# Shaping a helical minibinder against IF-3

The target was bacterial translation initiation factor IF-3: MFQPRIRANEWIRVPEVFLIDETGTSRGIISTREALNLARTADLDLVEVSPNAKPPVAKILDFGKYKYEQTKAQQRSRRGQNDGAVKEVRLSVKIDSHDFEVKAKRAEKFLSQGNKVKAGILFKGREIVHAHLGEALINRFIDRLVNTAKIEQAPTRQGRSIHTILSPK

The starting binder had 69 residues: SAQERINRAEQAHYEGFAAKIEAFDAEKRRERGPDFDYTAEDEAELRRMFQEYLRENREMVARLRREAQ

Predicted starting complex, target first:
């Protein structure tokens, strides 16, 4: 089977990435140049961990260690292990703190049970007004779940919706 | 707890950002009527506001974590 080339540091060709920093915290969409500076300051590498996402997801980590662990994880994943179902959690841009925490706890429960979580926002009305609110909300949700989830699909806009897919850590 | 303080601060910061977006939209609606389209300049300003929100949120969380030590 062909193995895609993993890009790191100056080999990353896109102008922007969804960044996960060295602590596992999402930084949202950020220029690749700024992401490289953050990686250099941490004495680590910037690695394109999800090249097919839009924008690609990059993470600040040790590239050598990542390559080793990626090879082992890819072998296990390709043996057809059944993951759980994909559970959907929907958010509203007008969400208050109580409802936000309820949604986060529900997502944590799904993840603890081995399920993937699709977190999404459906926009109604003027799309551009809500797009940035949705991006902000999705980033908060990802950060709230940083200890229990990893990003399988970075926040992606499809028509009148934005969503992300999270998997158990 | 420190995490509860961070969660509350992030919610308040998000609500402030939402209020800025709604005010921006309301101002444009007053100037141009209810069925206007955003211009490229409007979209650039909204993008700038969003990037500033992200920077502010990151700095706020970092500060709150230091204060909790």
């Amino acid at each position: 089977m062909f193995q895609p080339r993993i890009r790191a540091n100056e080999w990353i060709r896109v102008p922007e990435v969804f960044l996960i920093d060295e602590t596992g915290t999402s930084r949202g969409i950020i220029s690749t140049r700024e992401a490289l500076n953050l990686a250099r300051t941490a004495d680590l590498d910037l690695v394109e961990v999800s090249p097919n996402a839009k924008p690609p997801v990059a993470k600040i980590l040790d590239f050598g260690k990542y390559k080793y662990e990626q090879t082992k994880a890819q072998q296990r994943s390709r043996r057809g292990q059944n993951d759980g179902a994909v559970k959907e959690v929907r958010l509203s841009v007008k969400i208050d703190s109580h409802d936000f925490e309820v949604k986060a706890k529900r997502a944590e429960k799904f993840l603890s049970q081995g399920n993937k979580v699709k977190a999404g926002i459906l926009f109604k009305g003027r799309e551009i007004v809500h797009a940035h609110l949705g991006e902000a909300l999705i980033n908060r949700f990802i950060d709230r779940l940083v200890n229990t989830a990893k990003i399988e699909q970075a926040p992606t806009r499809q028509g009148r919706s934005i969503h992300t897919i999270l998997s158990p850590k | 707890s420190a995490q509860e303080r961070i969660n509350r601060a992030e919610q308040a910061h998000y609500e402030g950002f939402a209020a800025k977006i709604e005010a921006f939209d309301a101002e444009k609606r007053r100037e141009r009527g209810p069925d206007f389209d955003y211009t490229a300049e409007d979209e650039a300003e909204l993008r700038r506001m969003f990037q500033e929100y992200l920077r502010e949120n990151r700095e706020m969380v970092a500060r709150l974590r230091r204060e909790a030590q």

The site centered on the target helix carrying H132, L133, A136 and R140, along with the nearby V93–S97 stretch and the R126 loop. The binder presented two helices and the loop between them. On helix 1, Q11 and Y14 hydrogen-bonded to the target's backbone and D25 formed a salt bridge with R126, while F50 on helix 2 lay against the central helix.

All structures and binding changes here came from computation, with none measured. Each variant was compared with the baseline, meaning the best design up to that point. Changes are always in the binder, residues numbered above 69 are always the target's, and lower-numbered target residues are labeled as such.

## The rim and the L133 patch

The first change was L54->K on helix 2, where leucine had only grazed target R27 and N139. It was expected to reduce affinity and was dropped. Lysine kept just a faint contact with target R27, so it probably brought a positive charge near another without gaining anything in return.

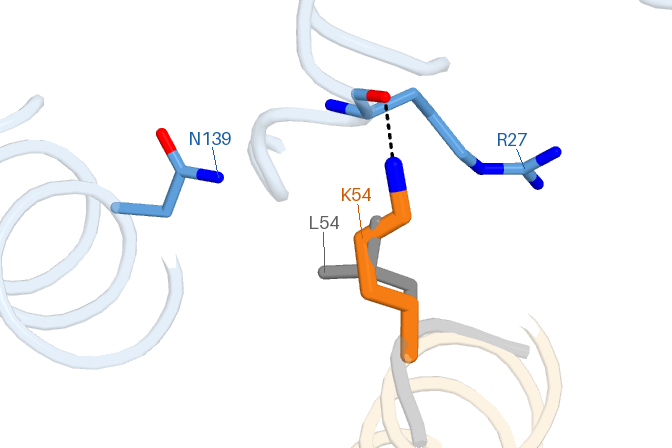
L54->K beside target R27 and N139, with the old side chain in gray, the new one in orange and target residues in blue. These views use one predicted model apiece and draw its polar contacts as dashes; the text follows the consensus of the predictions, so the two can differ.

A18->G removed the methyl group that helix 1 rested on L133. The variant scored level with the baseline and was not kept. Glycine hardly reached L133, but binder L46 now met H132 and binder R58 formed a salt bridge with target D21. Either the methyl mattered little or these gains offset its loss.

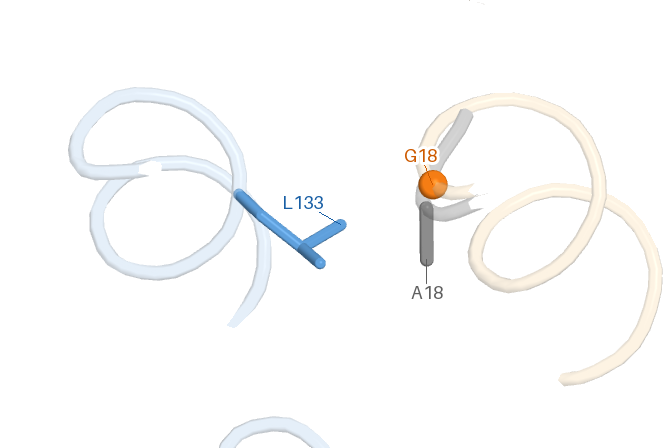
A18->G next to target L133.

Next came I21->L, E22->F and L54->M together. I21 had sat against L133, E22 had brushed H130, and L54 still made its light rim contacts. This combination was expected to enhance affinity and became the baseline. L21 touched both H132 and L133, F22 lay against H130, and M54 settled on N139, although binder Y38 lost V129. Fuller nonpolar coverage is a plausible explanation, but no single change can be credited.

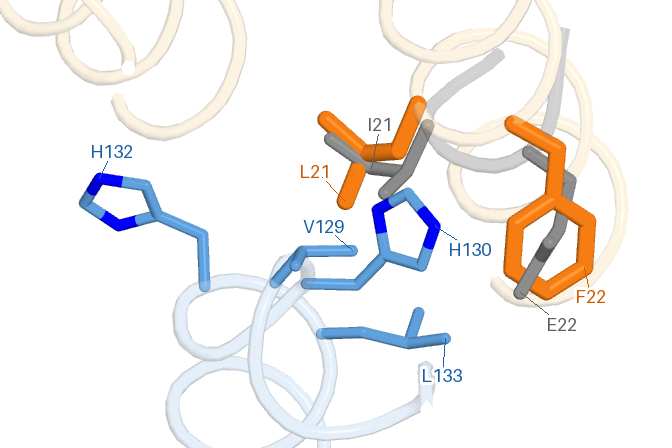
I21->L and E22->F among target V129, H130, H132 and L133.

R58->K altered a helix 2 residue that leaned on target R27 despite their matching charges. Predicted affinity was essentially unchanged, and arginine stayed. Lysine had no consistent partner on the target, while Y38 regained V129. The contact with target R27 was apparently worth little.

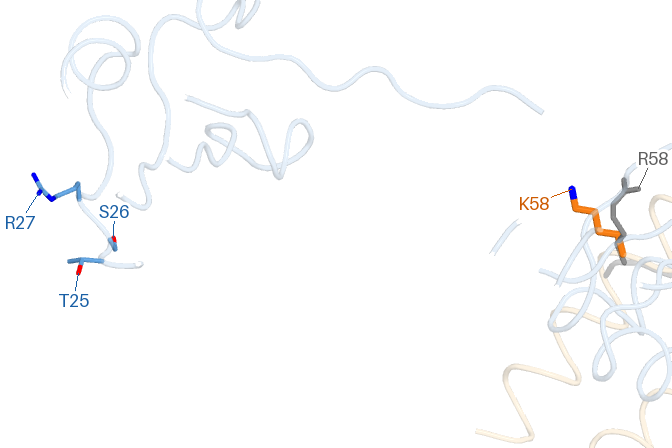
R58->K near target T25, S26 and R27.

## Around I128 and V129, and along helix 1

In L46->F, the residue replaced was a helix 2 leucine that only skimmed H132. The variant scored above the baseline and took its place. Phenylalanine spanned I128, V129 and H132. Elsewhere, binder F22 came to rest on V129 and L133, Q3 reached R144, and D25 lost contact with H130. The larger ring likely filled space that leucine had left open over a mostly nonpolar patch.

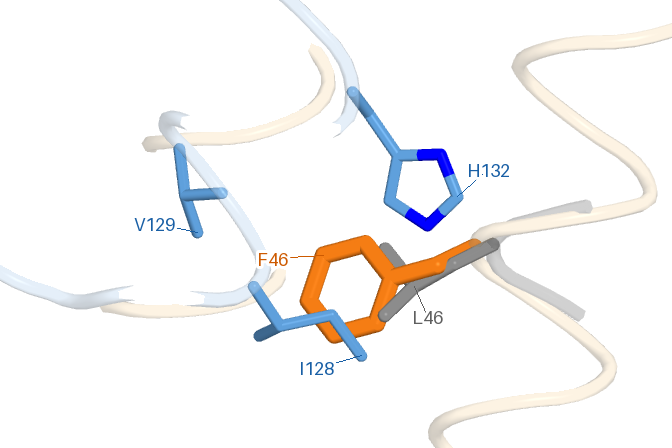
L46->F facing target I128, V129 and H132.

Q11->E was paired with L21->A. Q11 had hydrogen-bonded to the I95 backbone and R140 while lying against D96 and S97, and L21 had covered V129 and L133. The pair was expected to reduce affinity sharply and was discarded. No reliable bound arrangement emerged, so any explanation is tentative. Glutamate lacks glutamine's hydrogen-bond donor and would put a negative charge near D96, while alanine would cover less of the nonpolar patch.

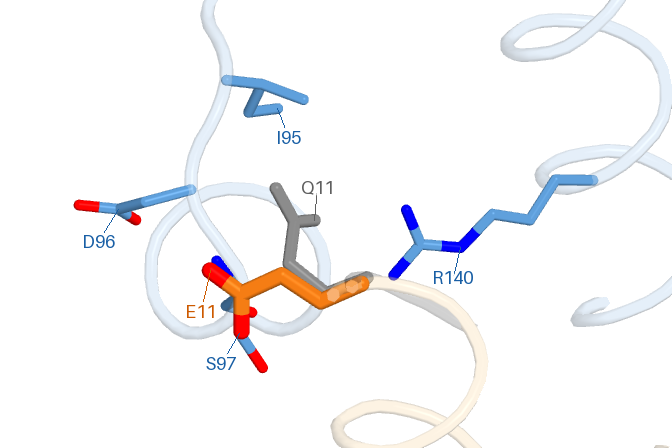
Q11->E by target I95, D96, S97 and R140, with the variant laid onto the earlier design's pose.

Another variant combined R8->Y, F22->M and E43->P. Originally, R8 just reached S97, F22 covered V129 and L133, and E43 rested on I128. It scored far below the baseline and was set aside, with its placement on the target left uncertain. Proline, which has no backbone NH, may have disturbed helix 2, and methionine may have fitted less well than the flat ring. Their effects could not be separated from that of Y8.

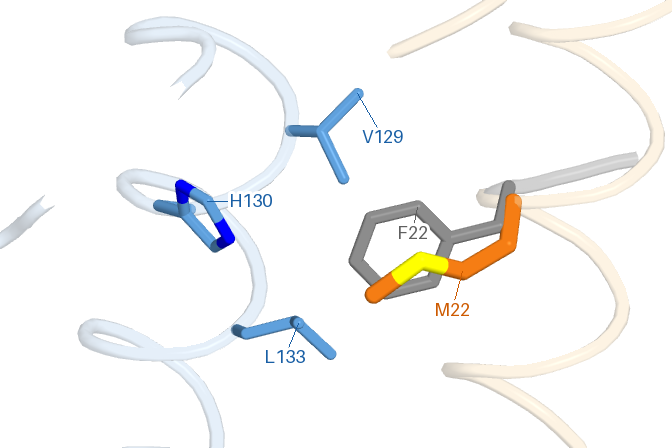
F22->M near target V129, H130 and L133, with the variant superposed on the earlier design's pose.

## The outer edges and the binder loop

Q3->R and R58->Y changed opposite edges of the interface. Q3 had touched R144, and R58 by now had no lasting target contact. The variant scored about even with the baseline, so neither change was adopted here. R3 still lay against R144, now with like charges close together. Y58 hydrogen-bonded to target D21 and also contacted target T25 and R27. Those added rim contacts brought no net predicted benefit, though the two changes could have offset each other.

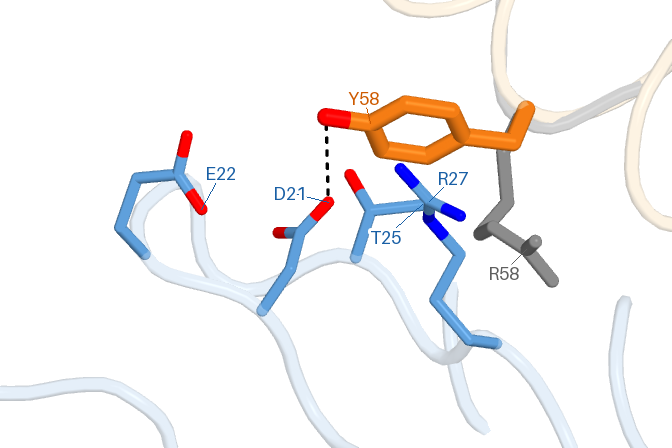
R58->Y near target D21, E22, T25 and R27, with the old binder laid onto the new pose.

Q3->W, Y38->A and Y53->K were tried as a set. Besides Q3's contact with R144, Y38 in the loop had hydrogen-bonded to R126 and rested against it and I128, while Y53 had covered A136. A large loss of affinity was predicted, and the set was dropped. The complex could not be modeled with confidence. Losing both tyrosines could have uncovered the target's loop and helix at once, but the bulky tryptophan may also have contributed.

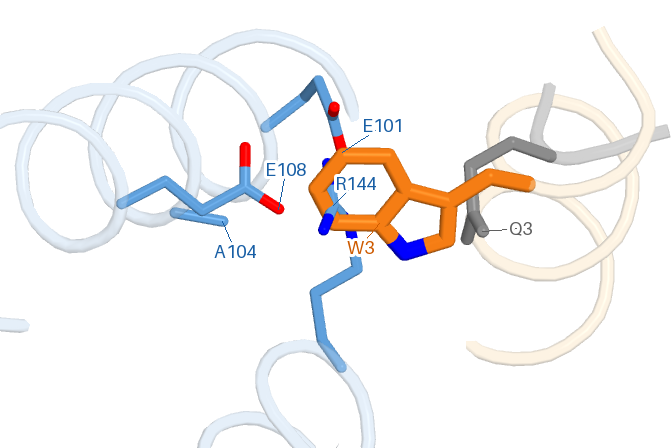
Q3->W near target E101, A104, E108 and R144, with the variant placed on the earlier design's pose.

## The central aromatic cluster

The next variant carried E10->Y, Y14->V and F50->N. E10 had leaned on R140, close to the like-charged D143. Y14 had hydrogen-bonded to the V93 backbone and contacted V93, L133, A136 and L137, and F50 had covered H132, E135 and A136. The result fell far below the baseline and was not kept. With no dependable pose to inspect, Y14->V is only a suspect: valine is too short to replace the ring, has no hydroxyl, and is less suited to helices.

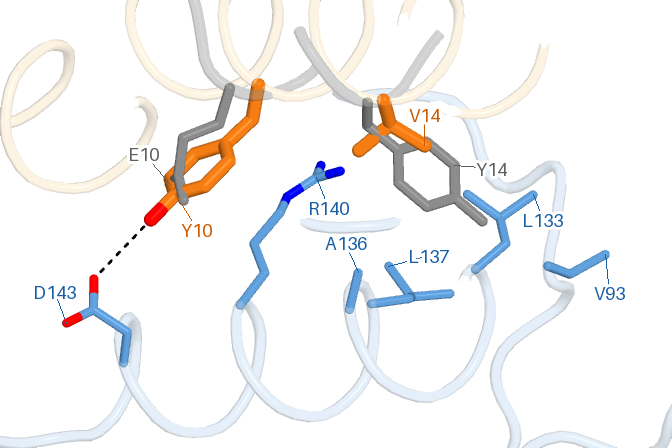
Y14->V and E10->Y with target V93, L133, A136, L137, R140 and D143.

Y14->E, A18->V and F46->W came together. Y14 had held the same contacts, A18 had touched L133, and F46 had spanned I128, V129 and H132. These changes were expected to reduce affinity greatly, and the baseline stood. The model did not settle on a convincing complex. Glutamate would place a charge among nonpolar side chains, and valine or tryptophan might have crowded the interface, but none was tested alone.

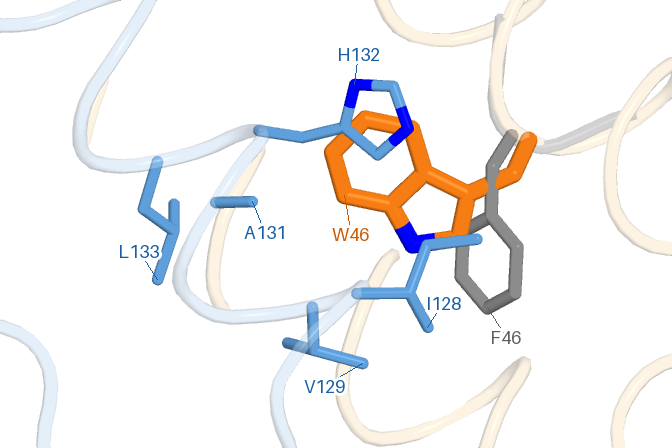
F46->W by target I128, V129, A131, H132 and L133, with the variant overlaid on the earlier design's pose.

F22->V and R29->M replaced the ring over V129 and L133 and an arginine near the like-charged R126. The pair scored well below the baseline, a large drop, and was discarded. Its binding position was unclear. Valine may have been too short to cover the patch, and whatever came from easing the charge repulsion at position 29 did not rescue it.

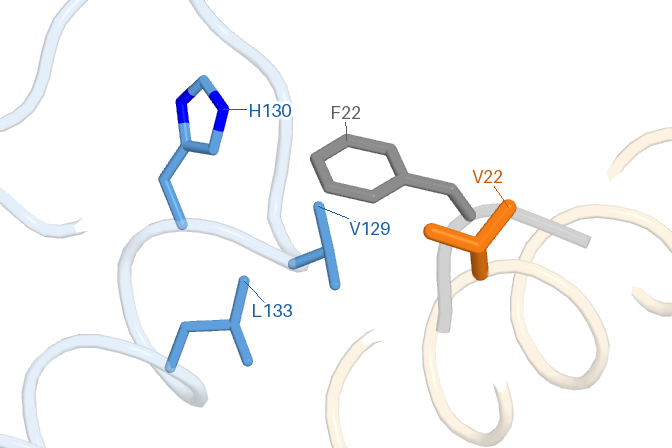
F22->V near target V129, H130 and L133.

## H132 and the R126 loop

F46->G and F50->Y changed both rings flanking H132, the first also touching I128 and V129, the second E135 and A136. Predicted affinity fell steeply, so neither was kept. G46 made only slight contact with H132, whereas Y50 preserved the old contacts and added a hydrogen bond to N139. Binder F22 and D25 lost V129, D25 picked up H130, and Y38 lost its hydrogen bond to R126. The gap left at position 46 seems the likelier cause, perhaps compounded by glycine loosening the helix.

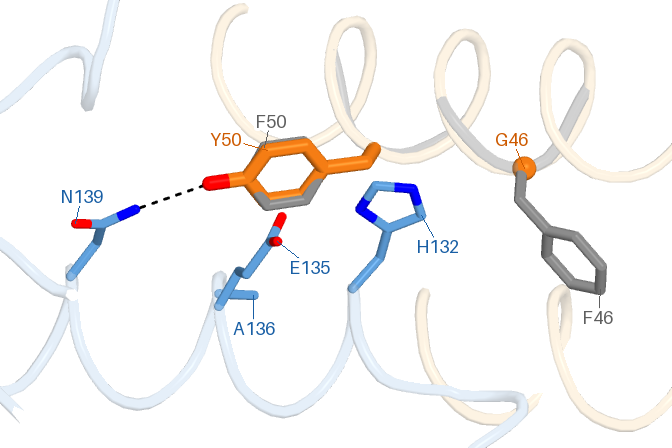
F50->Y and F46->G with target H132, E135, A136 and N139, the old binder laid onto the new pose.

Q3->R returned, this time with F50->T. Q3 had been touching R144, and F50 still covered H132, E135 and A136. The variant was expected to enhance affinity and became the new baseline. R3 formed a salt bridge with E101 and kept the R144 contact, despite the nearby positive charges of K105 and R144. T50 hydrogen-bonded to H132. In addition, binder R47 formed a salt bridge with E135, M54 reached E135, and R29 came against R126.

The smaller threonine may have given its neighbors access to E135. However, R3 had not made its salt bridge in the earlier pairing with Y58, so either change or both could account for the gain.

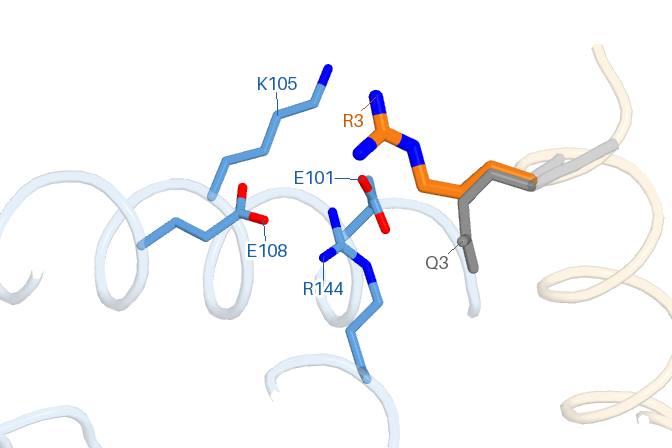
Q3->R among target E101, K105, E108 and R144.

E10->L, R29->K and T50->K followed. E10 had rested on R140, R29 had lain against R126, and T50 had hydrogen-bonded to H132. This variant scored far below the baseline and was dropped. L10 still touched R140, K29 had no stable contact, and K50 met H132 without the hydrogen bond. The binder also shifted: R3 lost E101 and R144, and N7 lost its hydrogen bond to the S97 backbone. New contacts from F22 to K94, the F36 backbone to R126, and Y38 to V129 evidently did not compensate. Which change drove the shift was unclear.

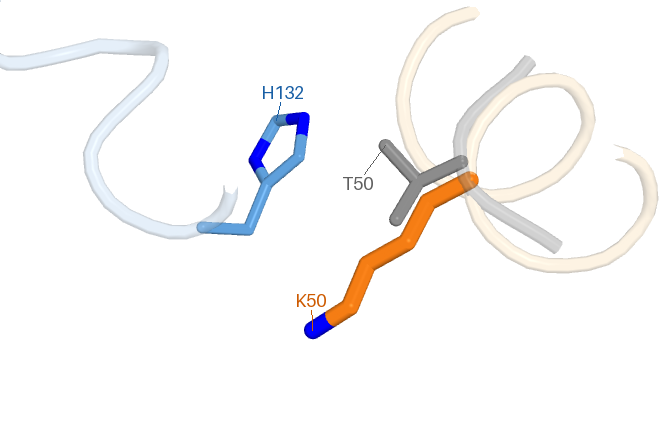
T50->K at target H132, with the old binder superposed on the new pose.

R29->W changed only the arginine lying against R126. It was expected to reduce affinity by a large margin, and arginine was retained. Tryptophan scarcely reached R126, and binder E43 lost I128. Arginines can stack despite their charge, which might explain why methionine, lysine and tryptophan all appeared in poorer variants. Still, these modest contact changes did not fully explain so large a drop.

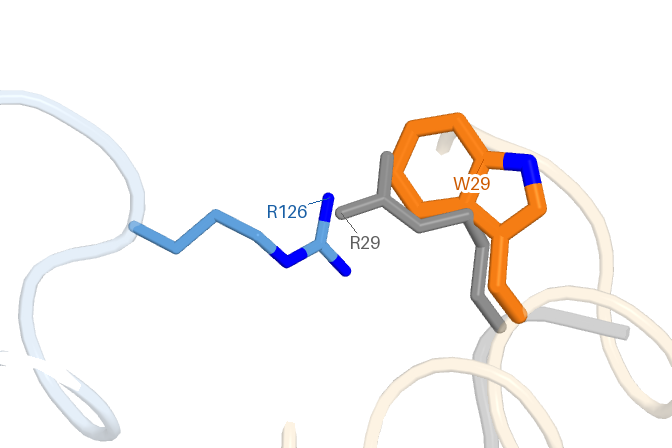
R29->W beside target R126.

## The resulting interface

The best design overall carried Q3->R, I21->L, E22->F, L46->F, F50->T and L54->M. It scored far above the starting binder, and its interface was modeled with confidence.

Its sequence was: SARERINRAEQAHYEGFAAKLFAFDAEKRRERGPDFDYTAEDEAEFRRMTQEYMRENREMVARLRREAQ

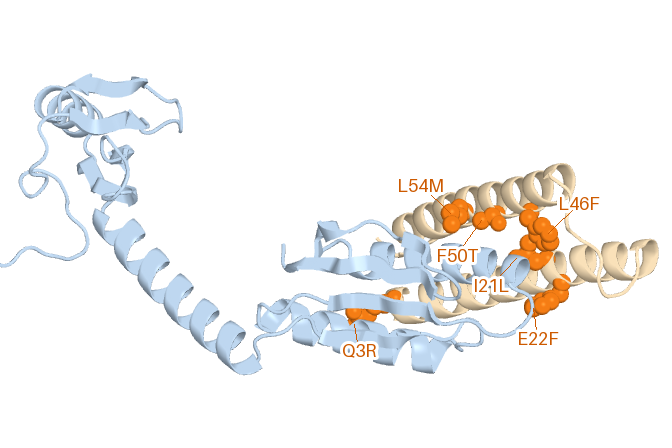
The whole final complex, with the target in pale blue, the binder in pale orange and side chains that differ from the start as orange spheres.

The predictions favor broad nonpolar coverage of the target's I128, V129, H132 and L133. Phenylalanine at binder position 46 had the clearest support, with L21 and F22 completing the patch. They also favor keeping Y14, whose ring covered L133, A136 and L137 while it hydrogen-bonded to the V93 backbone, and Q11, whose neutral amide linked the I95 backbone and R140. Evidence for these last four positions came only from combined changes.

Around that core, the favored design placed polar groups next to specific partners: R3 at E101, N7 at S97 and R140, R47 at E135, a small hydroxyl-bearing T50 at H132, and D25 and Y38 at R126. M54 and Y53 added cover over A136. Binder positions 18 and 58 tolerated the substitutions G18, K58 and Y58 without a predicted gain.

The predictions argue against lysine at position 54 and against replacing R29, especially with tryptophan, however unfavorable its charge looks. Less directly, they discourage shrinking the side chains at positions 14, 21, 22, 38 and 46, putting acids at 11 or 14, or introducing proline into helix 2.